# Interface mutations in a nanobody designed against a NIPSNAP family protein

The target is a NIPSNAP family containing protein from Actinomycetes, and the sequence used may represent one domain of it.

Target sequence: MLYEVREYMVIPGRLSTVIELFNEVTLGLFAKHEMDLVHIGRTWIGQESLNELVYTMRFNDLAEMESKWTAFLQDPEWIAAITAKEADGPLYQSIRRRLLDPGPFDVKAG

Starting nanobody (VHH) sequence: QVQLVESGGGLVQAEGSLRLSCLVSGDAFSVGLIGWYRQAPGKQREFVARITSGGTTDYADSVRGRFTISKDNSKKTLYLQMGSLQPEDTAVYYCRLSSFGLYWGQGTQVTVSS

Predicted starting complex, target first:
């Protein structure tokens, strides 16, 4: 079990376009590729307030994570959508990734 | 972990040619979208050309017909052949990989004199 936290720093003025991309295409592709989305939100209060999107994916292991991301990134629907949304320039300044090991913490199952 | 290093920039006369290279370290080269962006002084970074993992290319209208993007998966290298260069092509050119993450190179300067 691992968690991947992804922090997308959005180019100013492009956040609404990113939200459309996720709602119209990306979230459906996560479901299509059986990618387990734990949570998603935009940073409301913090350093990148109202200019950052953060979400967490859950995977069984590194091999599953790489396999599922590879299938997603090669999906023609994703390629077409990101190409269209970036027609006027890039959407993201940067993306930060963290891979979290669930140990050594004893968190009670919900 | 993933690094992109551009090379091949320089000073060139108008109507001249340059070839840019981008060497990608790491195993993500063949996954996702890779391409070229450029930024002229005082302007926002703009799209130049992109190539998919399947080899499909796309170009900005301003460079279509003059620039050719290609890649060599075995060498993990992206190329941009730039022909018929004009002073308006003067910019810092950046390689970008959109794969598991988003990775930018440090850029290479292209200067086209009239």
């Amino acid at each position: 079990m691992l968690y991947e936290v992804r922090e997308y720093m959005v180019i100013p003025g492009r956040l609404s376009t990113v939200i459309e991309l996720f709602n119209e295409v990306t979230l459906g592709l996560f479901a299509k590729h059986e990618m387990d989305l734990v949570h998603i939100g935009r940073t409301w209060i913090g350093q990148e307030s109202l200019n950052e999107l953060v979400y967490t994916m859950r995977f069984n292991d590194l091999a599953e994570m790489e396999s599922k991301w590879t299938a997603f990134l090669q999906d023609p629907e994703w390629i077409a959508a990101i190409t269209a949304k970036e027609a006027d320039g890039p959407l993201y300044q940067s993306i930060r990734r963290r891979l979290l090991d669930p140990g050594p913490f004893d968190v009670k199952a919900g | 972990q993933v690094q992109l290093v551009e090379s091949g920039g320089g000073l060139v006369q108008a109507e001249g040619s340059l070839r840019l290279s981008c060497l990608v370290s790491g195993d993500a080269f063949s996954v996702g979208l890779i391409g070229w962006y450029r930024q002229a002084p005082g302007k926002q970074r703009e799209f130049v050309a992109r190539i998919t993992s399947g080899g499909t290319t796309d170009y900005a209208d301003s460079v279509r017909g003059r620039f050719t993007i290609s890649k060599d998966n075995s060498k993990k290298t992206l190329y941009l052949q730039m022909g018929s260069l004009q002073p308006e092509d003067t910019a810092v050119y950046y390689c970008r990989l959109s794969s598991f993450g988003l990775y930018w190179g440090q850029g290479t300067q292209v200067t086209v004199s009239s």

The site on the target comprises a helical surface between Glu66 and Glu86, a loop carrying Gly89, Pro90 and Tyr92, and the strand residues Arg6, Gln93, Ser94, Ile95 and Arg97. Numbering is sequential along each chain and follows no antibody scheme. All structures and outcomes here are computed predictions, plausible but not verified by measurement.

In the starting model, the binder reaches this site with all three complementarity-determining regions (CDRs) and with the framework residues Tyr37 and Trp104. Each mutation is made in the binder, on the best design so far, and the mutant is compared with that design.

## CDR3 and CDR2 at the strands and helical surface

The bottom line on p.Phe100Leu is much poorer predicted binding. In CDR3, Phe100 lies against target Glu66, Trp69 and Leu73, while its backbone hydrogen-bonds to target Arg6 and Arg97. Leucine keeps the Arg6 bond and the Trp69 contact, but loses Glu66 and Leu73 and meets Arg97 only through packing. Elsewhere, binder Leu33 gains contact with target Ile79, and binder Val31 loses target Thr70. The smaller side chain probably cannot span the surface that the ring covers, and Phe100 is retained.

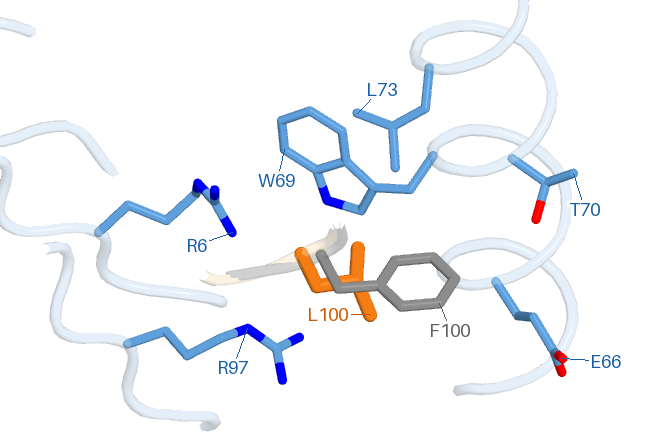
Close-up of p.Phe100Leu, with the old side chain in gray, the new one in orange, and target Arg6, Glu66, Trp69, Thr70, Leu73 and Arg97 in blue. These views use one predicted model apiece and draw its polar contacts as dashes; only those that persist from model to model count as bonds in the text.

Modelled engagement of the target by the p.Ser53Ala mutant persists essentially unchanged. Ser53, in CDR2, only grazes target Gln74, and alanine makes no stable contact. The hydroxyl appears to contribute little, and the starting design remains the best so far.

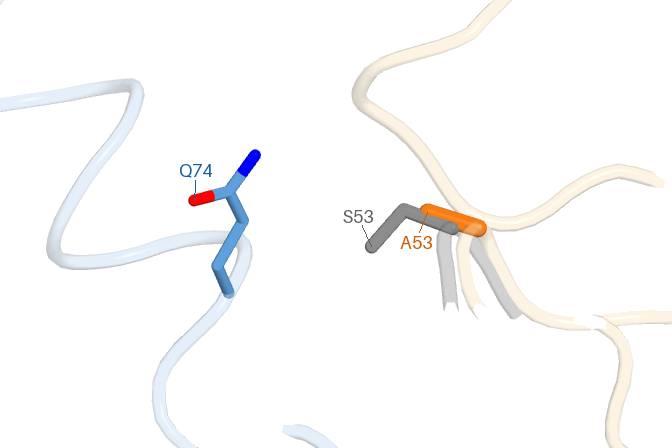
The p.Ser53Ala mutation with target Gln74.

Benchmarked against the best design so far, the p.Gly101Tyr mutant ranks far lower for predicted binding. Gly101, in CDR3, makes marginal contact with target Arg97. The mutant cannot be placed on the target with confidence, so it offers no contacts to interpret. There may be no room for a ring here, or the loop may need the backbone freedom of glycine, which is kept.

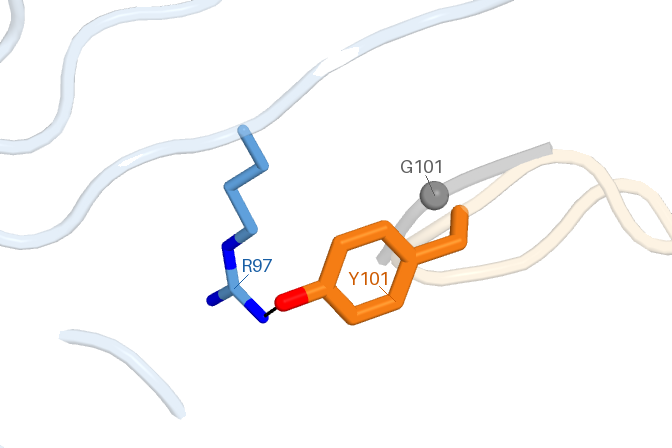
The p.Gly101Tyr mutation with target Arg97.

## CDR1 and CDR3 around target Leu73

Following p.Val31Asn, the target is expected to be bound less well than by the best design so far. Val31, in CDR1, rests on target Thr70 and Leu73, whereas asparagine only brushes these residues and Gln74. The hydrogen bond from binder Trp104 to the backbone of target Gln93 is also lost. A polar amide is probably a poor partner for the threonine methyl group and the leucine side chain, and the mutation is discarded.

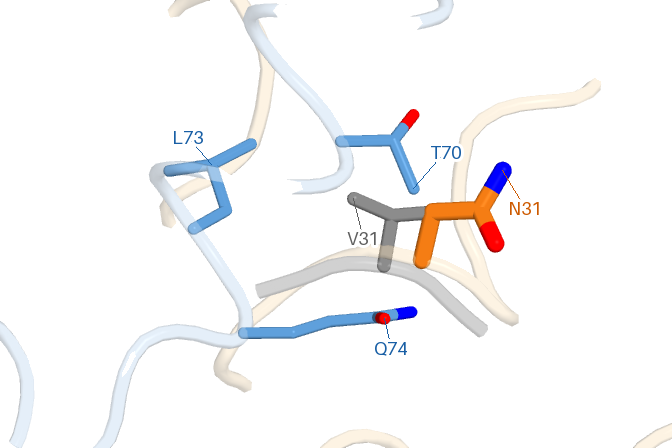
The p.Val31Asn mutation with target Thr70, Leu73 and Gln74.

In brief, p.Val31Ile seems neutral for predicted binding. Isoleucine sits against target Thr70 and Leu73 just as valine does. Both side chains are nonpolar and β-branched, and the extra carbon is apparently tolerated without finding a new partner. Val31 stays in the design.

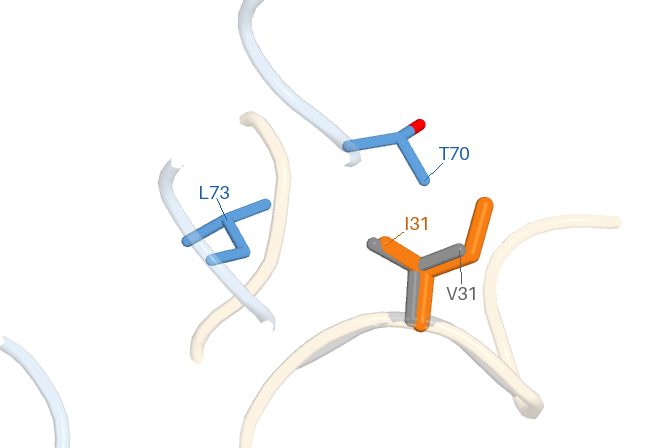
The p.Val31Ile mutation with target Thr70 and Leu73.

The predicted affinity of the p.Val31His mutant for the target decreases. Histidine reduces the packing of valine against target Thr70 and Leu73 to glancing contact. Together with the asparagine and isoleucine mutants, this suggests that the patch prefers an aliphatic side chain to a polar one. Histidine is not carried forward.

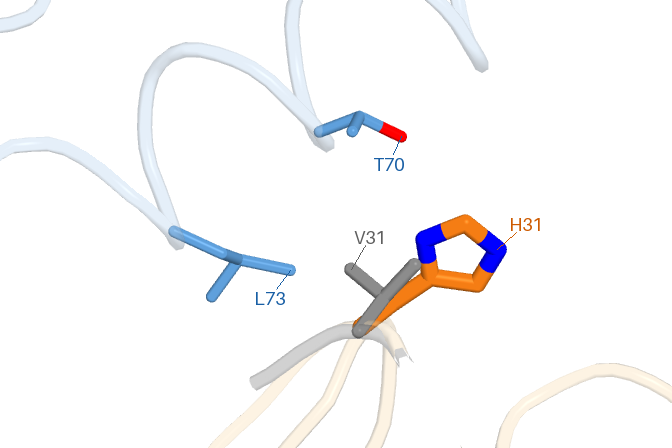
The p.Val31His mutation with target Thr70 and Leu73.

The net result of p.Phe100Pro is much poorer computed binding. Proline retains a backbone hydrogen bond to target Arg6 and lies against Arg97, but the hydrogen bond to Arg97 is gone, as is the packing against target Glu66, Trp69 and Leu73. Its compact ring presumably cannot reach the helix and may also constrain the CDR3 backbone. Phe100 is again retained.

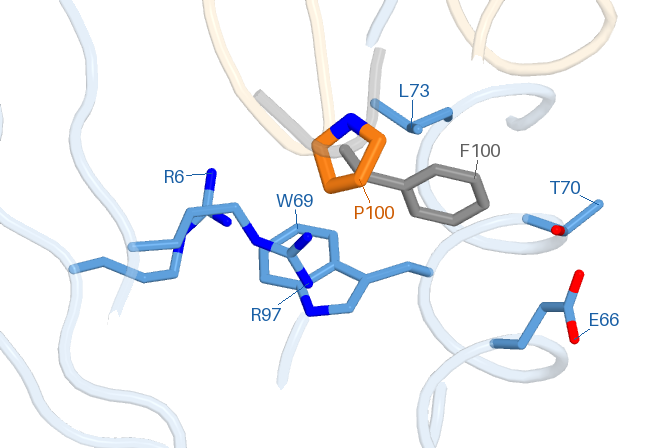
The p.Phe100Pro mutation with target Arg6, Glu66, Trp69, Thr70, Leu73 and Arg97.

Predicted engagement of the target by the p.Gly32Phe mutant weakens. Gly32, in CDR1, scarcely reaches target Leu73, while phenylalanine packs against both Leu73 and Gln74. Binder Phe100 also gains packing with target Arg97, binder Leu102 forms a backbone-to-backbone hydrogen bond with target Ile95, and binder Trp104 bonds to the backbone of target Tyr92.

However, binder Val31, Leu33 and Arg50 lose their contacts with target Thr70, Trp78 and Thr83, respectively. The added bulk seems to shift the binder away from these helical residues, at a cost that the new contacts do not repay. Gly32 is kept.

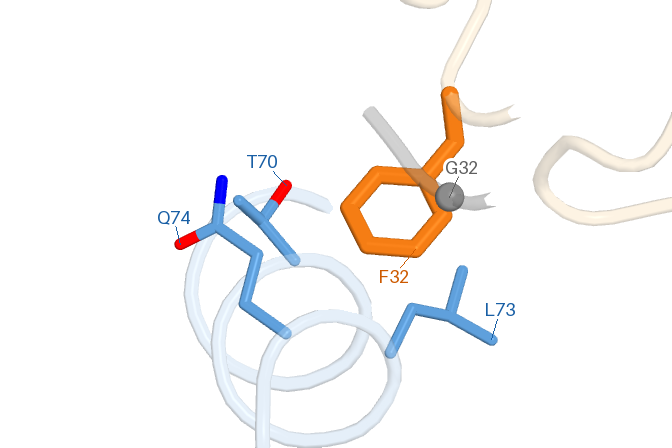
The p.Gly32Phe mutation with target Thr70, Leu73 and Gln74.

## CDR2 at target Gln74 and Ile79

Compared with the best design so far, the p.Thr52Val mutant ranks higher for predicted binding. Thr52, in CDR2, only skims target Ile79, whereas valine packs against it. The two side chains are nearly the same shape, so the gain probably comes from offering a methyl group in place of a hydroxyl to a nonpolar neighbour. This mutant becomes the best design so far.

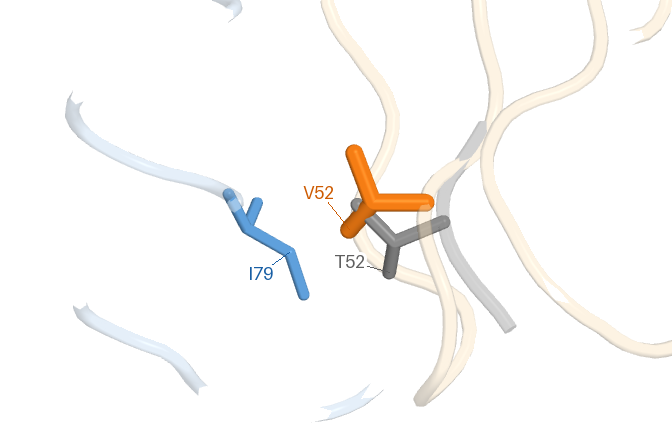
The p.Thr52Val mutation with target Ile79.

Following p.Ser53Ala on the Val52 background, the target is expected to be bound about as well as by the best design so far. Serine now lightly touches target Leu73, Gln74 and Ile79, and alanine settles against Gln74. This small contact brings no evident benefit, and Ser53 remains.

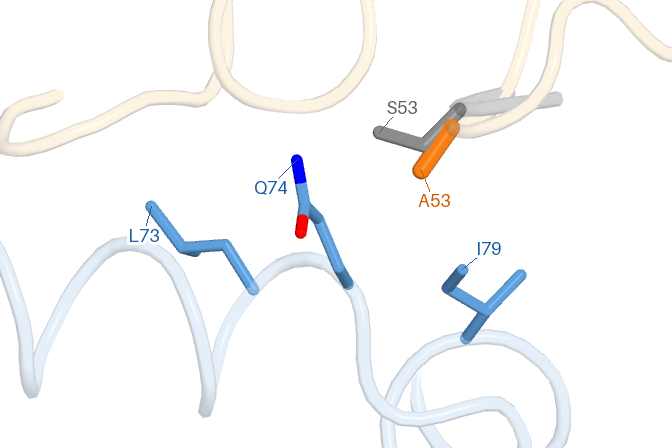
The p.Ser53Ala mutation with target Leu73, Gln74 and Ile79.

## The flanks of CDR3 and the CDR1 loop

In short, p.Leu102Phe seems to hurt predicted binding severely. Leu102, in CDR3, fits against target Tyr92, Ser94 and Ile95, where the loop joins a strand. Phenylalanine keeps Tyr92 and Ile95 but loses Ser94. Packing gained between binder Ser53 and target Gln74, and between binder Phe100 and target Glu66, does not compensate. The modest contact changes do not explain the size of the effect, although a rigid, flat ring may fit less well than branched leucine. The mutation is discarded.

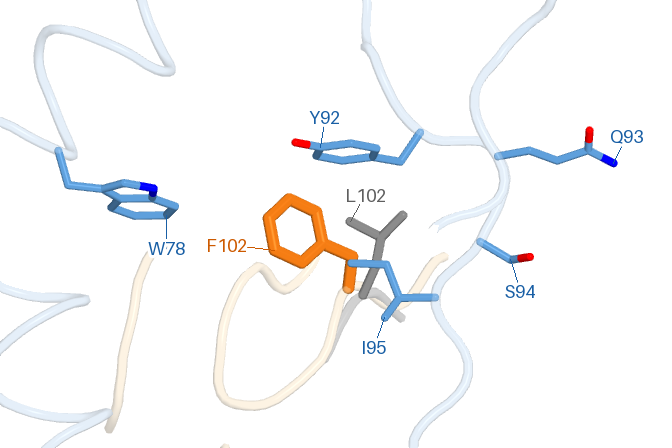
The p.Leu102Phe mutation with target Trp78, Tyr92, Gln93, Ser94 and Ile95.

The computed affinity of the p.Gly32Asp mutant for the target decreases sharply. Glycine lies just within reach of target Leu73, but with aspartate no reliable arrangement of the complex emerges. Because phenylalanine is also unfavorable here, the position may have little room for a side chain, and a charge beside leucine could add a further penalty. Gly32 stays.

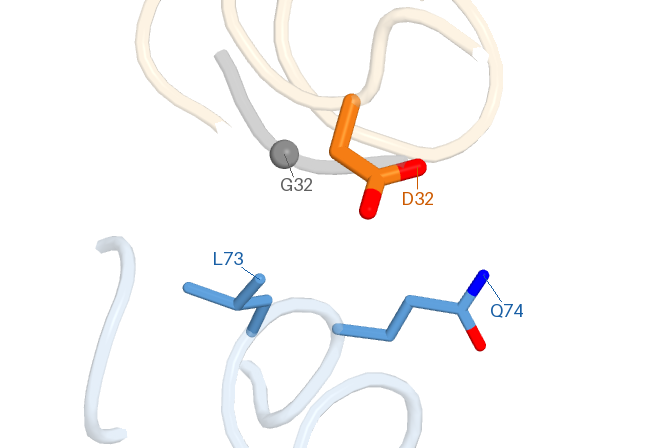
The p.Gly32Asp mutation with target Leu73 and Gln74.

The overall result of p.Arg96Phe is much poorer predicted binding. Arg96, at the start of CDR3, forms a salt bridge with target Glu86, whereas phenylalanine finds no lasting partner on the target. Binder Trp104 also loses its hydrogen bond to the backbone of target Gln93, although binder Ser53 gains packing with target Gln74. Loss of the charge pair is the likeliest cause, and Arg96 is retained.

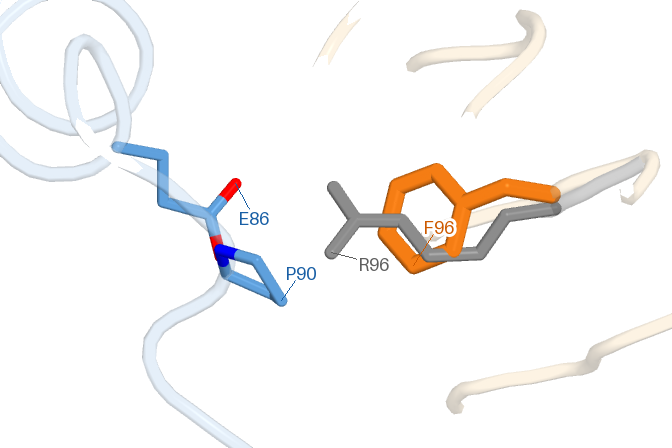
The p.Arg96Phe mutation with target Glu86 and Pro90.

Modelled engagement of the target by the p.Ala28Gly mutant strengthens. Neither alanine nor glycine at this CDR1 position touches the target consistently, so the contacts do not explain the gain. One possibility is that glycine lets the loop adopt a more favorable conformation. The mutation is carried forward alongside p.Thr52Val.

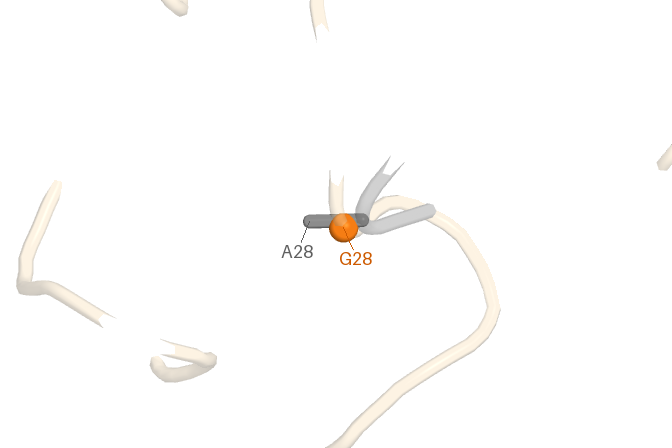
The p.Ala28Gly mutation, with no target residue close enough to be drawn.

## CDR2 and CDR3 along the helical surface

Set against the best design so far, which now carries Gly28 and Val52, the p.Ser53Ala mutant ranks about equally for predicted binding. The faint contacts of serine with target Leu73, Gln74 and Ile79 again give way to alanine packing against Gln74. The similar outcome on each background suggests that the hydroxyl is dispensable but harmless, and serine is kept.

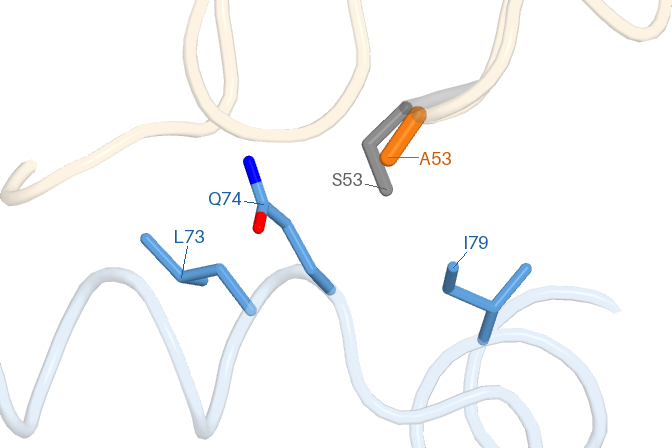
The p.Ser53Ala mutation with target Leu73, Gln74 and Ile79.

Following p.Phe100Leu on this same background, the target is expected to be bound far less well than by the best design so far. Leucine preserves the backbone hydrogen bond to target Arg6 and the contact with Trp69, but loses the bond to Arg97 and the packing with Glu66 and Leu73. A new salt bridge between binder Arg50 and target Glu86 does not offset this. The mutations in CDR1 and CDR2 apparently leave the dependence on Phe100 intact, and leucine is rejected.

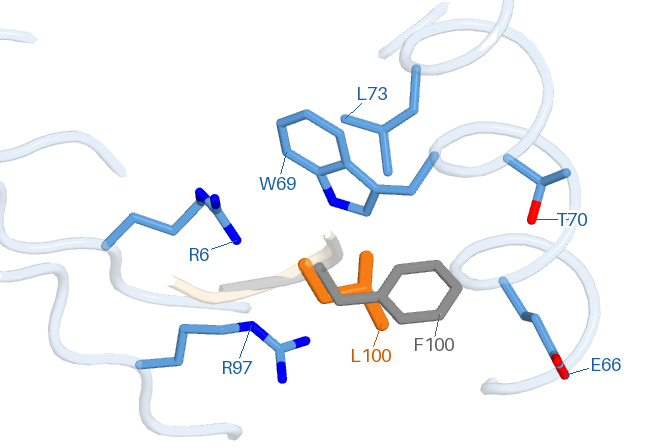
The p.Phe100Leu mutation with target Arg6, Glu66, Trp69, Thr70, Leu73 and Arg97.

## The whole interface

The best design overall is p.Ala28Gly/p.Thr52Val. It is predicted to bind better than the starting design, and its interface is modelled with confidence.

Final sequence: QVQLVESGGGLVQAEGSLRLSCLVSGDGFSVGLIGWYRQAPGKQREFVARIVSGGTTDYADSVRGRFTISKDNSKKTLYLQMGSLQPEDTAVYYCRLSSFGLYWGQGTQVTVSS

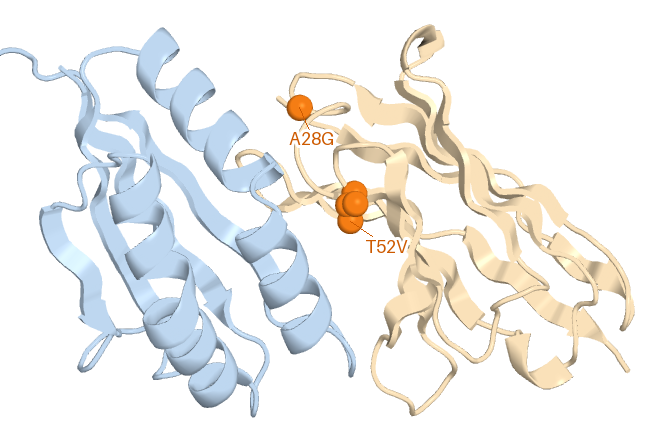
The whole final complex, with the target in pale blue, the binder in pale orange, and the residues changed by p.Ala28Gly/p.Thr52Val as orange spheres.

The predictions favor a binder anchored through CDR3. They call for phenylalanine at position 100, with its ring against target Glu66, Trp69 and Leu73 and its backbone bonded to Arg6 and Arg97. They also favor leucine at 102 against target Tyr92, Ser94 and Ile95, and a positively charged arginine at 96 opposite target Glu86.

Along the helical surface, the predictions favor branched aliphatic side chains: valine or isoleucine at binder position 31 against target Thr70 and Leu73, and valine at 52 against target Ile79. Glycine is preferred to alanine at binder position 28, while 53 accepts serine or alanine. Further contacts come from positions not tested by mutation. Binder Leu33 meets target Trp78 and Ile82, binder Arg50 meets target Thr83, and binder Tyr37 and Trp104 lie against target Pro90, with Trp104 also bonded to the backbone of target Gln93.

The predictions disfavor leucine or proline at binder position 100, phenylalanine at 96 or 102, polar side chains at 31, a bulky or acidic replacement for Gly32, and tyrosine in place of Gly101. In these models, matching the shape and polarity of each patch of the target serves better than adding bulk.